Designing a minibinder against the RIM15 response regulatory domain

The target is the response regulatory domain of the Saccharomyces cerevisiae serine/threonine-protein kinase RIM15.

Target sequence: DVLVCEPIPIHRYRVTKDLENLGCTVVSVGAGDELVSRATSGVSFDLIMTALKLPKLGAIDIVQLLKQTNGANSTTPIVAITNYFQEAATSRVFDDVLEKPVKLDELKKLVAKYA

Starting binder sequence: MKEAVLRILLRLARRARDPLLRRAIIEFAEGIAESDDEEVFRLIYRYLRRAERRSDDPEEIISYLSYRLAVEGPEAVERVQIEAYEKRRRRR

The two are predicted to dock like this:
Amino acid sequence: DVLVCEPIPIHRYRVTKDLENLGCTVVSVGAGDELVSRATSGVSFDLIMTALKLPKLGAIDIVQLLKQTNGANSTTPIVAITNYFQEAATSRVFDDVLEKPVKLDELKKLVAKYA
Amino acid sequence: MKEAVLRILLRLARRARDPLLRRAIIEFAEGIAESDDEEVFRLIYRYLRRAERRSDDPEEIISYLSYRLAVEGPEAVERVQIEAYEKRRRRR
């Protein structure tokens, strides 16, 4: 199971379809509050993928919260997919950072590494 | 240019075989409809027209649009979608 947070709907669709074609079951959301809701629902995901800029809550703050909270996803790998690679990398809260647009071979490697 | 972009997007949504694609197109169109940023619509229109010259399949057209927006216009489109999402949340 993979949780995806991407605010741009057509990008969210493409990533979801690519992951499903790789054999993943995907839950996708478009905003930070939905990301928090799903990640704290008691469901444990194998991988969380998120854009850096999200409505309401920023991804960095959310990831810090998830890792500090002793919940189902406190140790789940969290990967940023972003046009702001340097900002995501220097935050040091993500387990990996990929640049948009995310290519299928990069998704394959990511799934193989973490899921 | 806004009206032309929205009309194209809604036509693609009606033609989409995949319900997930249809929903994604409608949600995208709803988000940008909240904006009057002409440069965003000019960019989207350009890519839609380019894609339509090569394909009439909604999935191929939207895949091209998604790719080009990620490469050439990520900040402007991101801003518009985030702002629209926040407006919808406040109104609900």

All structures and outcomes here are computed predictions, and none has been tested in the laboratory.

Candidate 1 changes Leu65 to Thr and Glu75 to Arg in the starting binder, the first template. Predicted binding is essentially unchanged. Leu65 packs against target Ile10, which the smaller Thr only grazes. Glu75 hardly reaches target Tyr84, whereas Arg lies against that ring and hydrogen bonds to the backbone of target Asn83. Binder Glu78 meanwhile loses its hydrogen bond to Tyr84. Gains and losses may cancel, and the template stays.

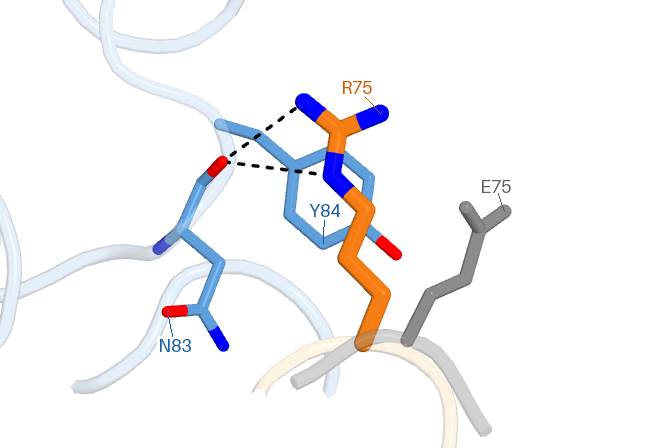
Glu75 to Arg near target Asn83 and Tyr84, with the old side chain in gray, the new one in orange and target residues in blue. Dashes in these pictures mark polar contacts in a single prediction; the text goes by what most predictions agree on, which may be fewer bonds.

Candidate 2 changes Glu59 to Asp and Leu65 to Ile, and is predicted to bind about as well as the template. The shorter acid keeps the hydrogen bond to target Tyr13 and the salt bridge with target Arg14, though it no longer packs on the tyrosine. Ile covers target Ile10 as Leu does. Both changes conserve the chemistry, and neither is kept.

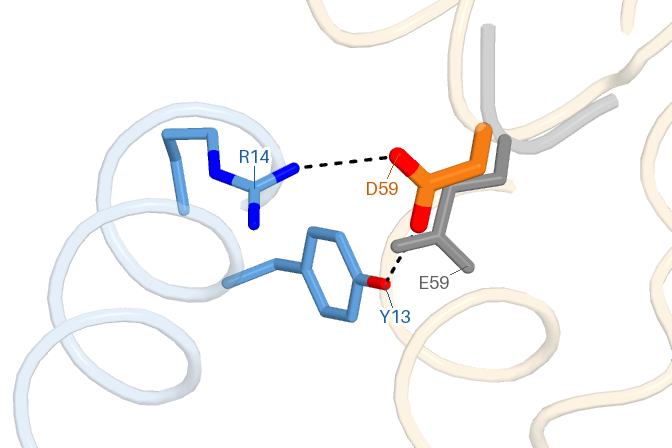
Glu59 to Asp, with target Tyr13 and Arg14.

Candidate 3 changes Glu59 to Tyr and Tyr67 to His. Predicted binding is about the same. Tyr59 still rests on target Tyr13 but gives up the hydrogen bond to it and the salt bridge with target Arg14, which suggests these polar contacts are dispensable. His67 sits on target Pro101 as the tyrosine does. The template is retained.

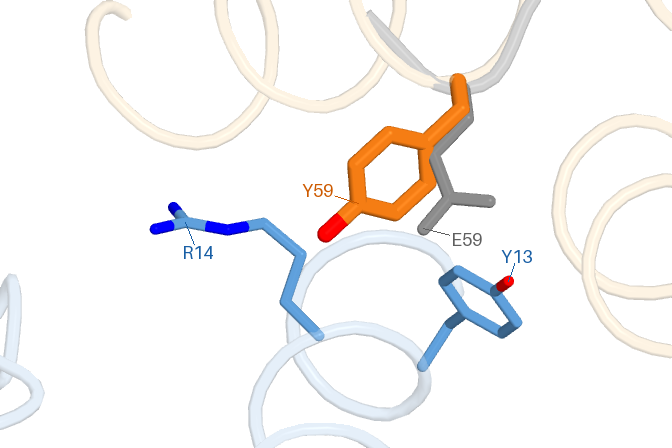
Glu59 to Tyr, with target Tyr13 and Arg14.

Candidate 4 changes Gly31 to Asn and Gln81 to Asn, and is predicted to bind better. Gly31, in binder helix 2, has no lasting target contact, while Asn just reaches target Pro9. In helix 5, Gln81 packs on target Ile8 and Pro9, and the shorter Asn keeps only Ile8. Binder Ser63 also comes to lie against target Arg14. The amides may fit better around Pro9, but their effects cannot be separated. This becomes the template.

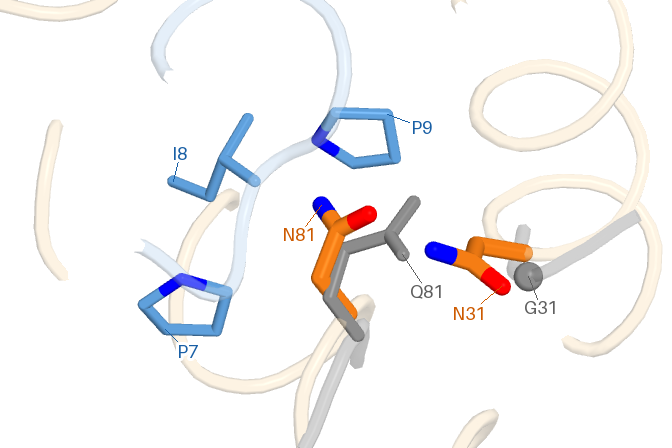
Gln81 to Asn and Gly31 to Asn, with target Pro7, Ile8 and Pro9.

Candidate 5 changes Ala70 to Phe and Pro74 to Asp. Predicted binding is reduced. Ala70 touches target Pro101, and Phe extends that contact to His11 and Lys100. Asp74 keeps the proline's packing on target Asn83, adding a hydrogen bond to it and a salt bridge with Lys100. The extra contacts do not explain the decline, although a large ring and a new charge could crowd this spot. Both changes are dropped.

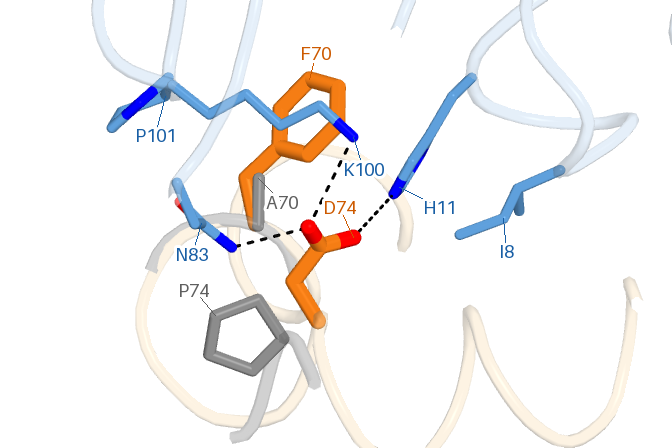
Ala70 to Phe and Pro74 to Asp, with target Ile8, His11, Asn83, Lys100 and Pro101.

Candidate 6 changes Glu59 to Asp and Tyr85 to Phe, leaving predicted binding about level. Asp retains the glutamate's contacts with target Tyr13 and Arg14. Phe85 packs on target Ala31, Pro55 and Lys56 just as Tyr does, so the hydroxyl appears unnecessary. The template does not change.

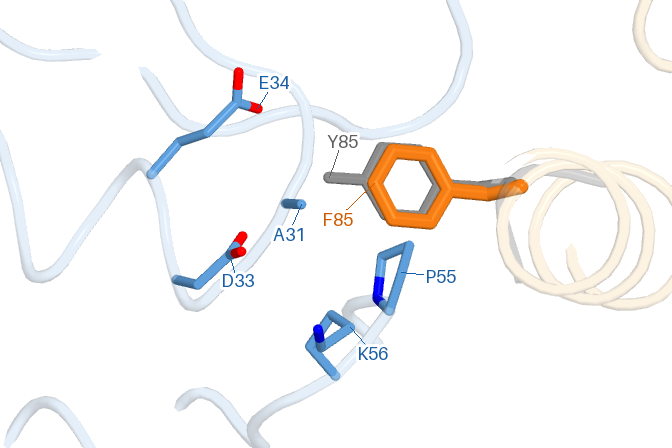
Tyr85 to Phe, with target Ala31, Asp33, Glu34, Pro55 and Lys56.

Candidate 7 changes Ala51 to Gly in binder helix 3 and Arg92 to Gln at the binder's C-terminus. It is predicted to bind better. Neither position holds a steady contact with the target before or after, and binder Ser63 loses its packing on target Arg14. The contacts offer no explanation, and an indirect effect through the binder's shape or charge is only a possibility. Both changes enter the template.

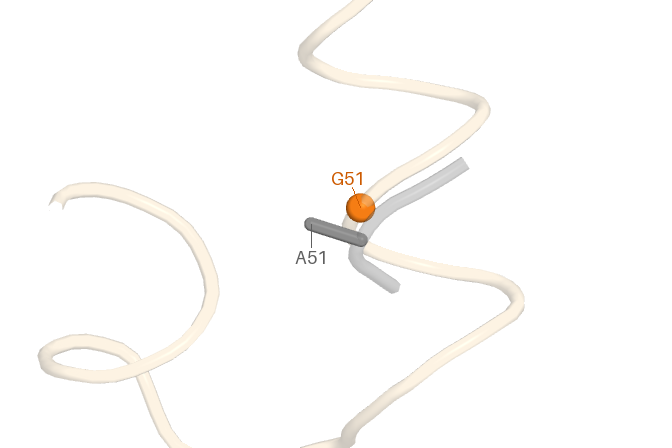
Ala51 to Gly, with no target residue near enough to show.

Candidate 8 changes Phe41 to His, Glu52 to Ala, Ser63 to Asn and Pro74 to Gly. Predicted binding is improved. The first two positions, in helix 3, stay clear of the target. Ser63 hydrogen bonds to target Arg14, while Asn only brushes Arg14 and Tyr13. Pro74 packs on target Asn83, and Gly instead makes a backbone hydrogen bond to it. Binder Glu78 trades its hydrogen bond to target Tyr84 for packing on Ile8 and a salt bridge with Lys100, despite nearing the acidic Glu6. Removing the proline ring may let the start of helix 5 settle differently, but no single change can be credited. All four are carried forward.

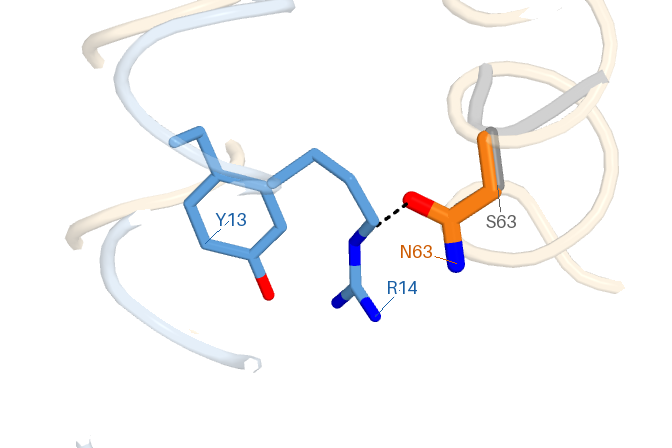
Ser63 to Asn, with target Tyr13 and Arg14.

Candidate 9 changes Ile82 to Leu and Glu86 to Tyr, and is predicted to bind worse. Ile82 nestles among target Pro7, Lys53, Leu54 and Pro55, whereas Leu reaches only Pro55. Glu86 skims target Pro55 and Lys56, and Tyr hydrogen bonds to the Lys56 backbone. The bond from binder Gly74 to target Asn83 and the salt bridge from binder Arg89 to target Asp33 disappear. The lost packing suggests that the branching of Ile suits this loop. The template stands.

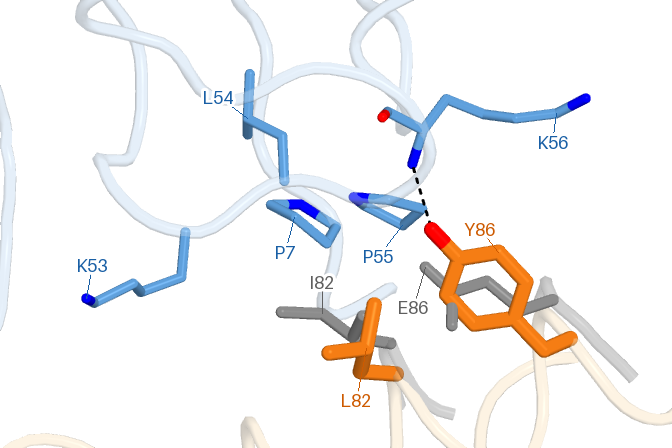
Ile82 to Leu and Glu86 to Tyr, with target Pro7, Lys53, Leu54, Pro55 and Lys56.

Candidate 10 changes Leu21 to Ile, Phe28 to Tyr, Leu65 to Met and Ser66 to Ala. Predicted binding is greatly reduced. Leu21 packs on target Tyr13, a contact Ile loses. Tyr28 covers target Ile8, Pro9 and Ile10 like Phe, though it brings a hydroxyl to a nonpolar patch. Met65 and Ala66 have only glancing contact with Ile10, where their predecessors pack, and Ala cannot make the serine's hydrogen bond to target His11. Since Thr65 loosened its Ile10 contact without apparent cost, the other changes, or the combination, are likelier causes. None is kept.

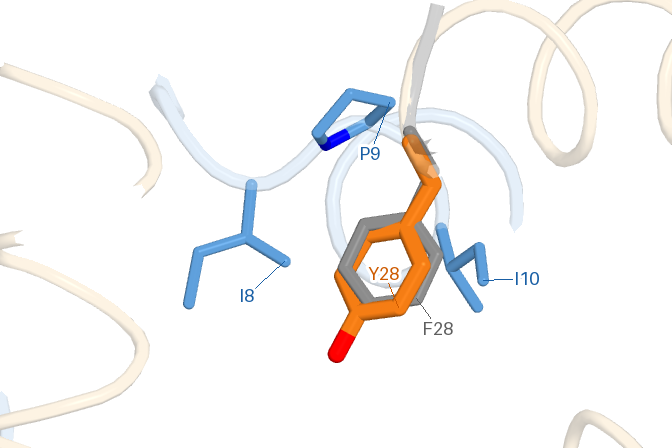
Phe28 to Tyr, with target Ile8, Pro9 and Ile10.

Candidate 11 changes Asn63 back to Ser and Asn81 to Phe, and is predicted to bind worse. Ser restores the hydrogen bond to target Arg14. Phe81 packs on target Pro9 as well as the Ile8 that Asn touches. However, binder Ala24 loses Pro9 and binder Gly74 loses its bond to target Asn83. The bulky ring may disturb how the helices sit, though the serine could contribute too. The template is unaltered.

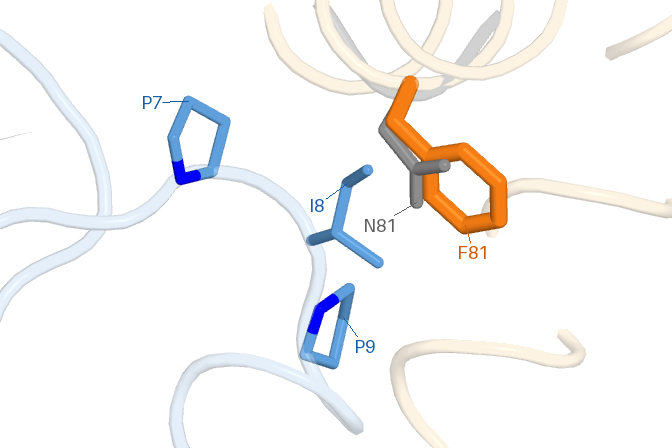
Asn81 to Phe, with target Pro7, Ile8 and Pro9.

Candidate 12 changes Val71 to Trp, Glu75 to Thr, Asn81 to Leu and Tyr85 to Thr. Predicted binding is reduced. Trp71 and Leu81 keep the existing contacts with target Pro101 and Ile8, respectively, and Thr75 adds target Asn83 to the packing on Tyr84. Thr85 retains target Pro55 but loses the tyrosine's reach to Ala31 and Lys56, while binder Ile82 slips off target Leu54. Thinner coverage of this loop is one plausible cause. The candidate is set aside.

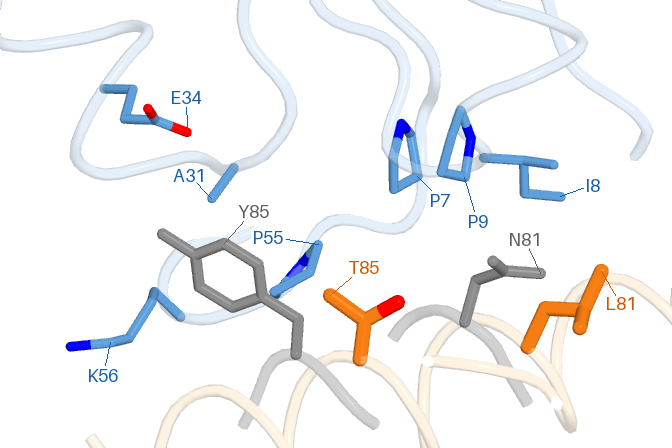
Tyr85 to Thr and Asn81 to Leu, with target Pro7, Ile8, Pro9, Ala31, Glu34, Pro55 and Lys56.

Candidate 13 changes Tyr67 to Met and Tyr85 to Ile. Predicted binding is roughly unchanged. Met keeps target Pro101 and also reaches Arg14. Ile85 lets go of target Ala31 and Lys56 but packs on Pro7 and Pro55, and binder Arg89 gains a salt bridge with target Glu34. A sizeable nonpolar side chain may therefore serve at position 85 without being aromatic. The template remains.

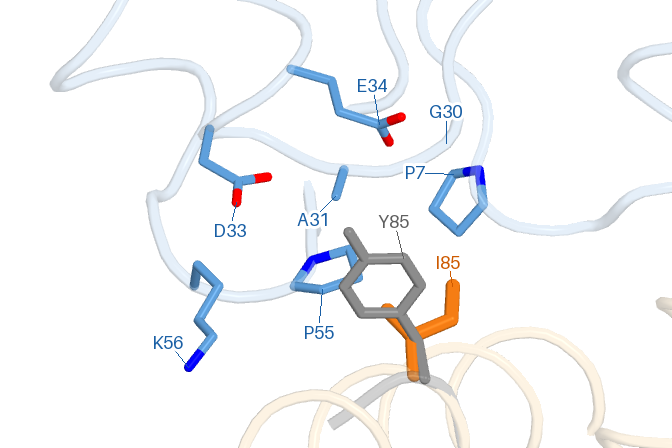
Tyr85 to Ile, with target Pro7, Gly30, Ala31, Asp33, Glu34, Pro55 and Lys56.

Candidate 14 changes Asn63 to Glu, Ala70 to Thr, Ile82 to Glu and Tyr85 to Trp. It is predicted to bind much worse. Glu63 turns a light touch on target Arg14 into a salt bridge, and Thr70 adds target His11 to its Pro101 contact. Trp85 holds target Ala31 and Pro55 but not Lys56. Glu82 loses all the packing that Ile provides on target Pro7 and Lys53 through Pro55. Putting a charge in that largely nonpolar site is a likely contributor, although it is not tested alone. These changes are discarded.

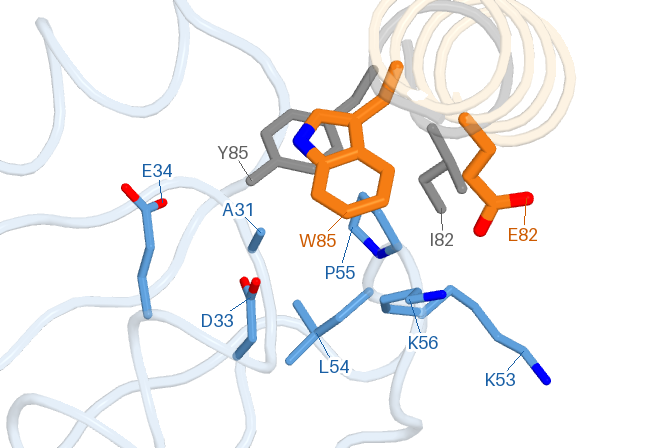
Tyr85 to Trp and Ile82 to Glu, with target Ala31, Asp33, Glu34, Lys53, Leu54, Pro55 and Lys56.

Candidate 15 changes Ile62 to Leu and Tyr85 to Arg, and predicted binding is reduced. Leu62 packs on target Ile10 as Ile does. Arg85 keeps target Pro55, exchanges Ala31 and Lys56 for Gly30, and forms a salt bridge with Glu34, but it also approaches the positive target Arg12. Repulsion and the loss of the ring may outweigh the new pairing, though a poorer fit of Leu62 is also possible. The template is kept.

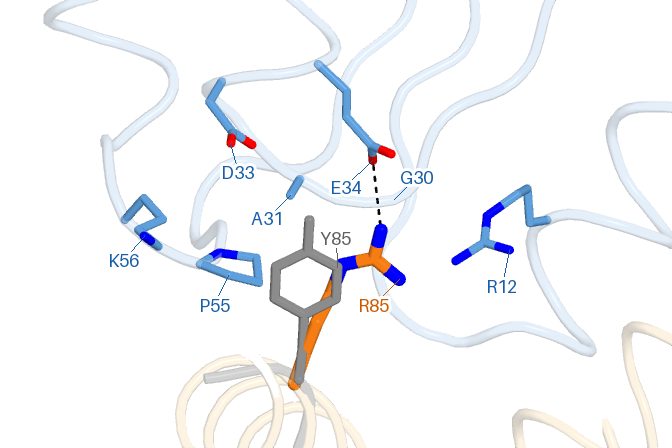
Tyr85 to Arg, with target Arg12, Gly30, Ala31, Asp33, Glu34, Pro55 and Lys56.

Candidate 16 changes Phe28 to Leu, Asn63 to Glu, Val71 to Ile and Glu86 to Tyr. Predicted binding falls sharply. Leu28 keeps target Pro9 and Ile10 but loses Ile8. Glu63 scarcely meets target Arg14, Ile71 stays on target Pro101, and Tyr86 gains packing on target Pro55 and Lys56 plus a bond to the Lys56 backbone. Binder Gly74 and Glu78 lose their links to target Asn83 and Lys100. The missing ring at 28 may matter, but Glu63 and Tyr86 each appear in another weaker candidate, so the cause is uncertain. Nothing is carried forward.

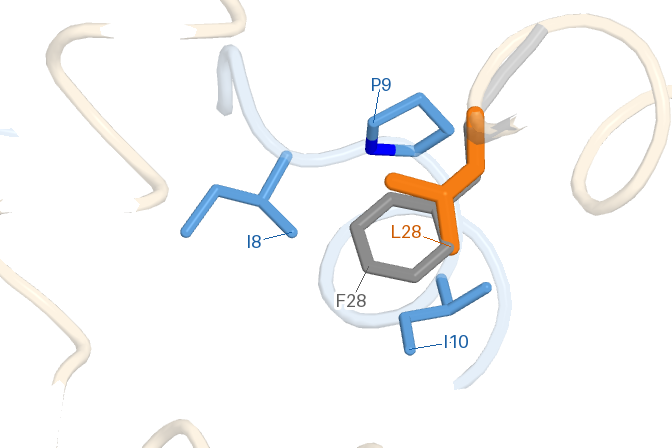
Phe28 to Leu, with target Ile8, Pro9 and Ile10.

Candidate 17 changes Arg68 to Gln in helix 4 and Ala84 to Gly in helix 5, and is predicted to bind better. Neither binder position has a steady target contact in either form. Elsewhere, binder Asp18 now packs on target Tyr13, binder Ser66 hydrogen bonds to target Arg14, and binder Asn81 bonds to the backbone of target Pro7. Binder Arg89 loses its contacts with target Asp33 and Lys56. The effect seems indirect, perhaps a small shift of the helices. This becomes the template.

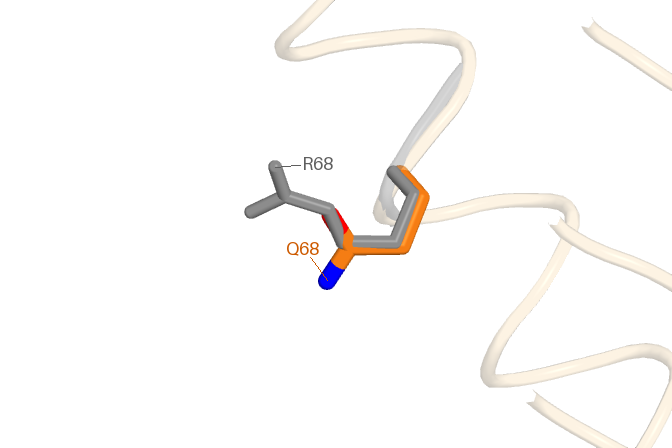
Arg68 to Gln, with no target residue near enough to show.

Candidate 17 is the best design overall, combining its own changes with those of candidates 4, 7 and 8. It is predicted to bind far better than the starting binder, and its modelled interface is confident.

Final binder sequence: MKEAVLRILLRLARRARDPLLRRAIIEFAENIAESDDEEVHRLIYRYLRRGARRSDDPEEIINYLSYQLAVEGGEAVERVNIEGYEKRRRRQ

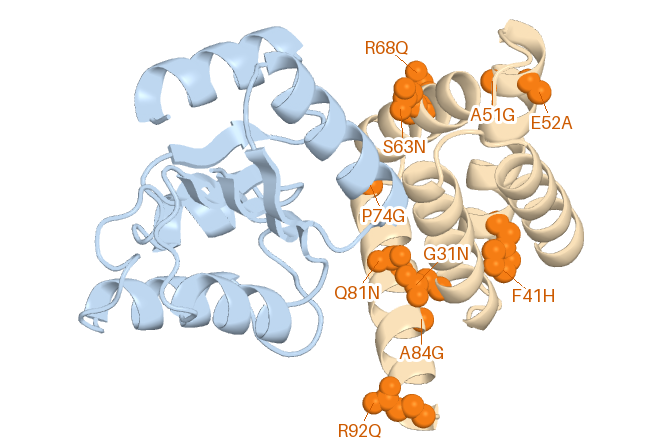
The final complex, with the target in pale blue, the binder in pale orange and side chains that differ from the start as orange spheres.

The predictions favor close nonpolar packing over target Ile8, Pro9, Ile10 and Tyr13. Binder Phe28 spans the first three, Ile62 and Leu65 meet Ile10, and Leu20 and Leu21 lie on Tyr13. Beside them, binder Asp18 and Glu27 pair with target Lys17 and Arg12, and the small hydroxyl side chain of Ser66 bonds to target His11 and Arg14. Around target Pro55, the predictions favor Ile at binder position 82 and Tyr, Phe or Ile at 85. They also favor a short amide at 81 by target Pro7 and Ile8, Gly at 74 by target Asn83, and small residues at 70 and 71 on target Pro101. Binder positions 59, 65 and 67 tolerate some variety.

Changes to avoid, on these predictions, include replacing Phe28 or Ile82, putting large nonpolar groups at 70 or 81, and placing Arg or Thr at 85. Each was tested alongside other changes, so these remain inferences. Added salt bridges do not reliably improve predicted binding, while changes at positions that make no target contact sometimes do.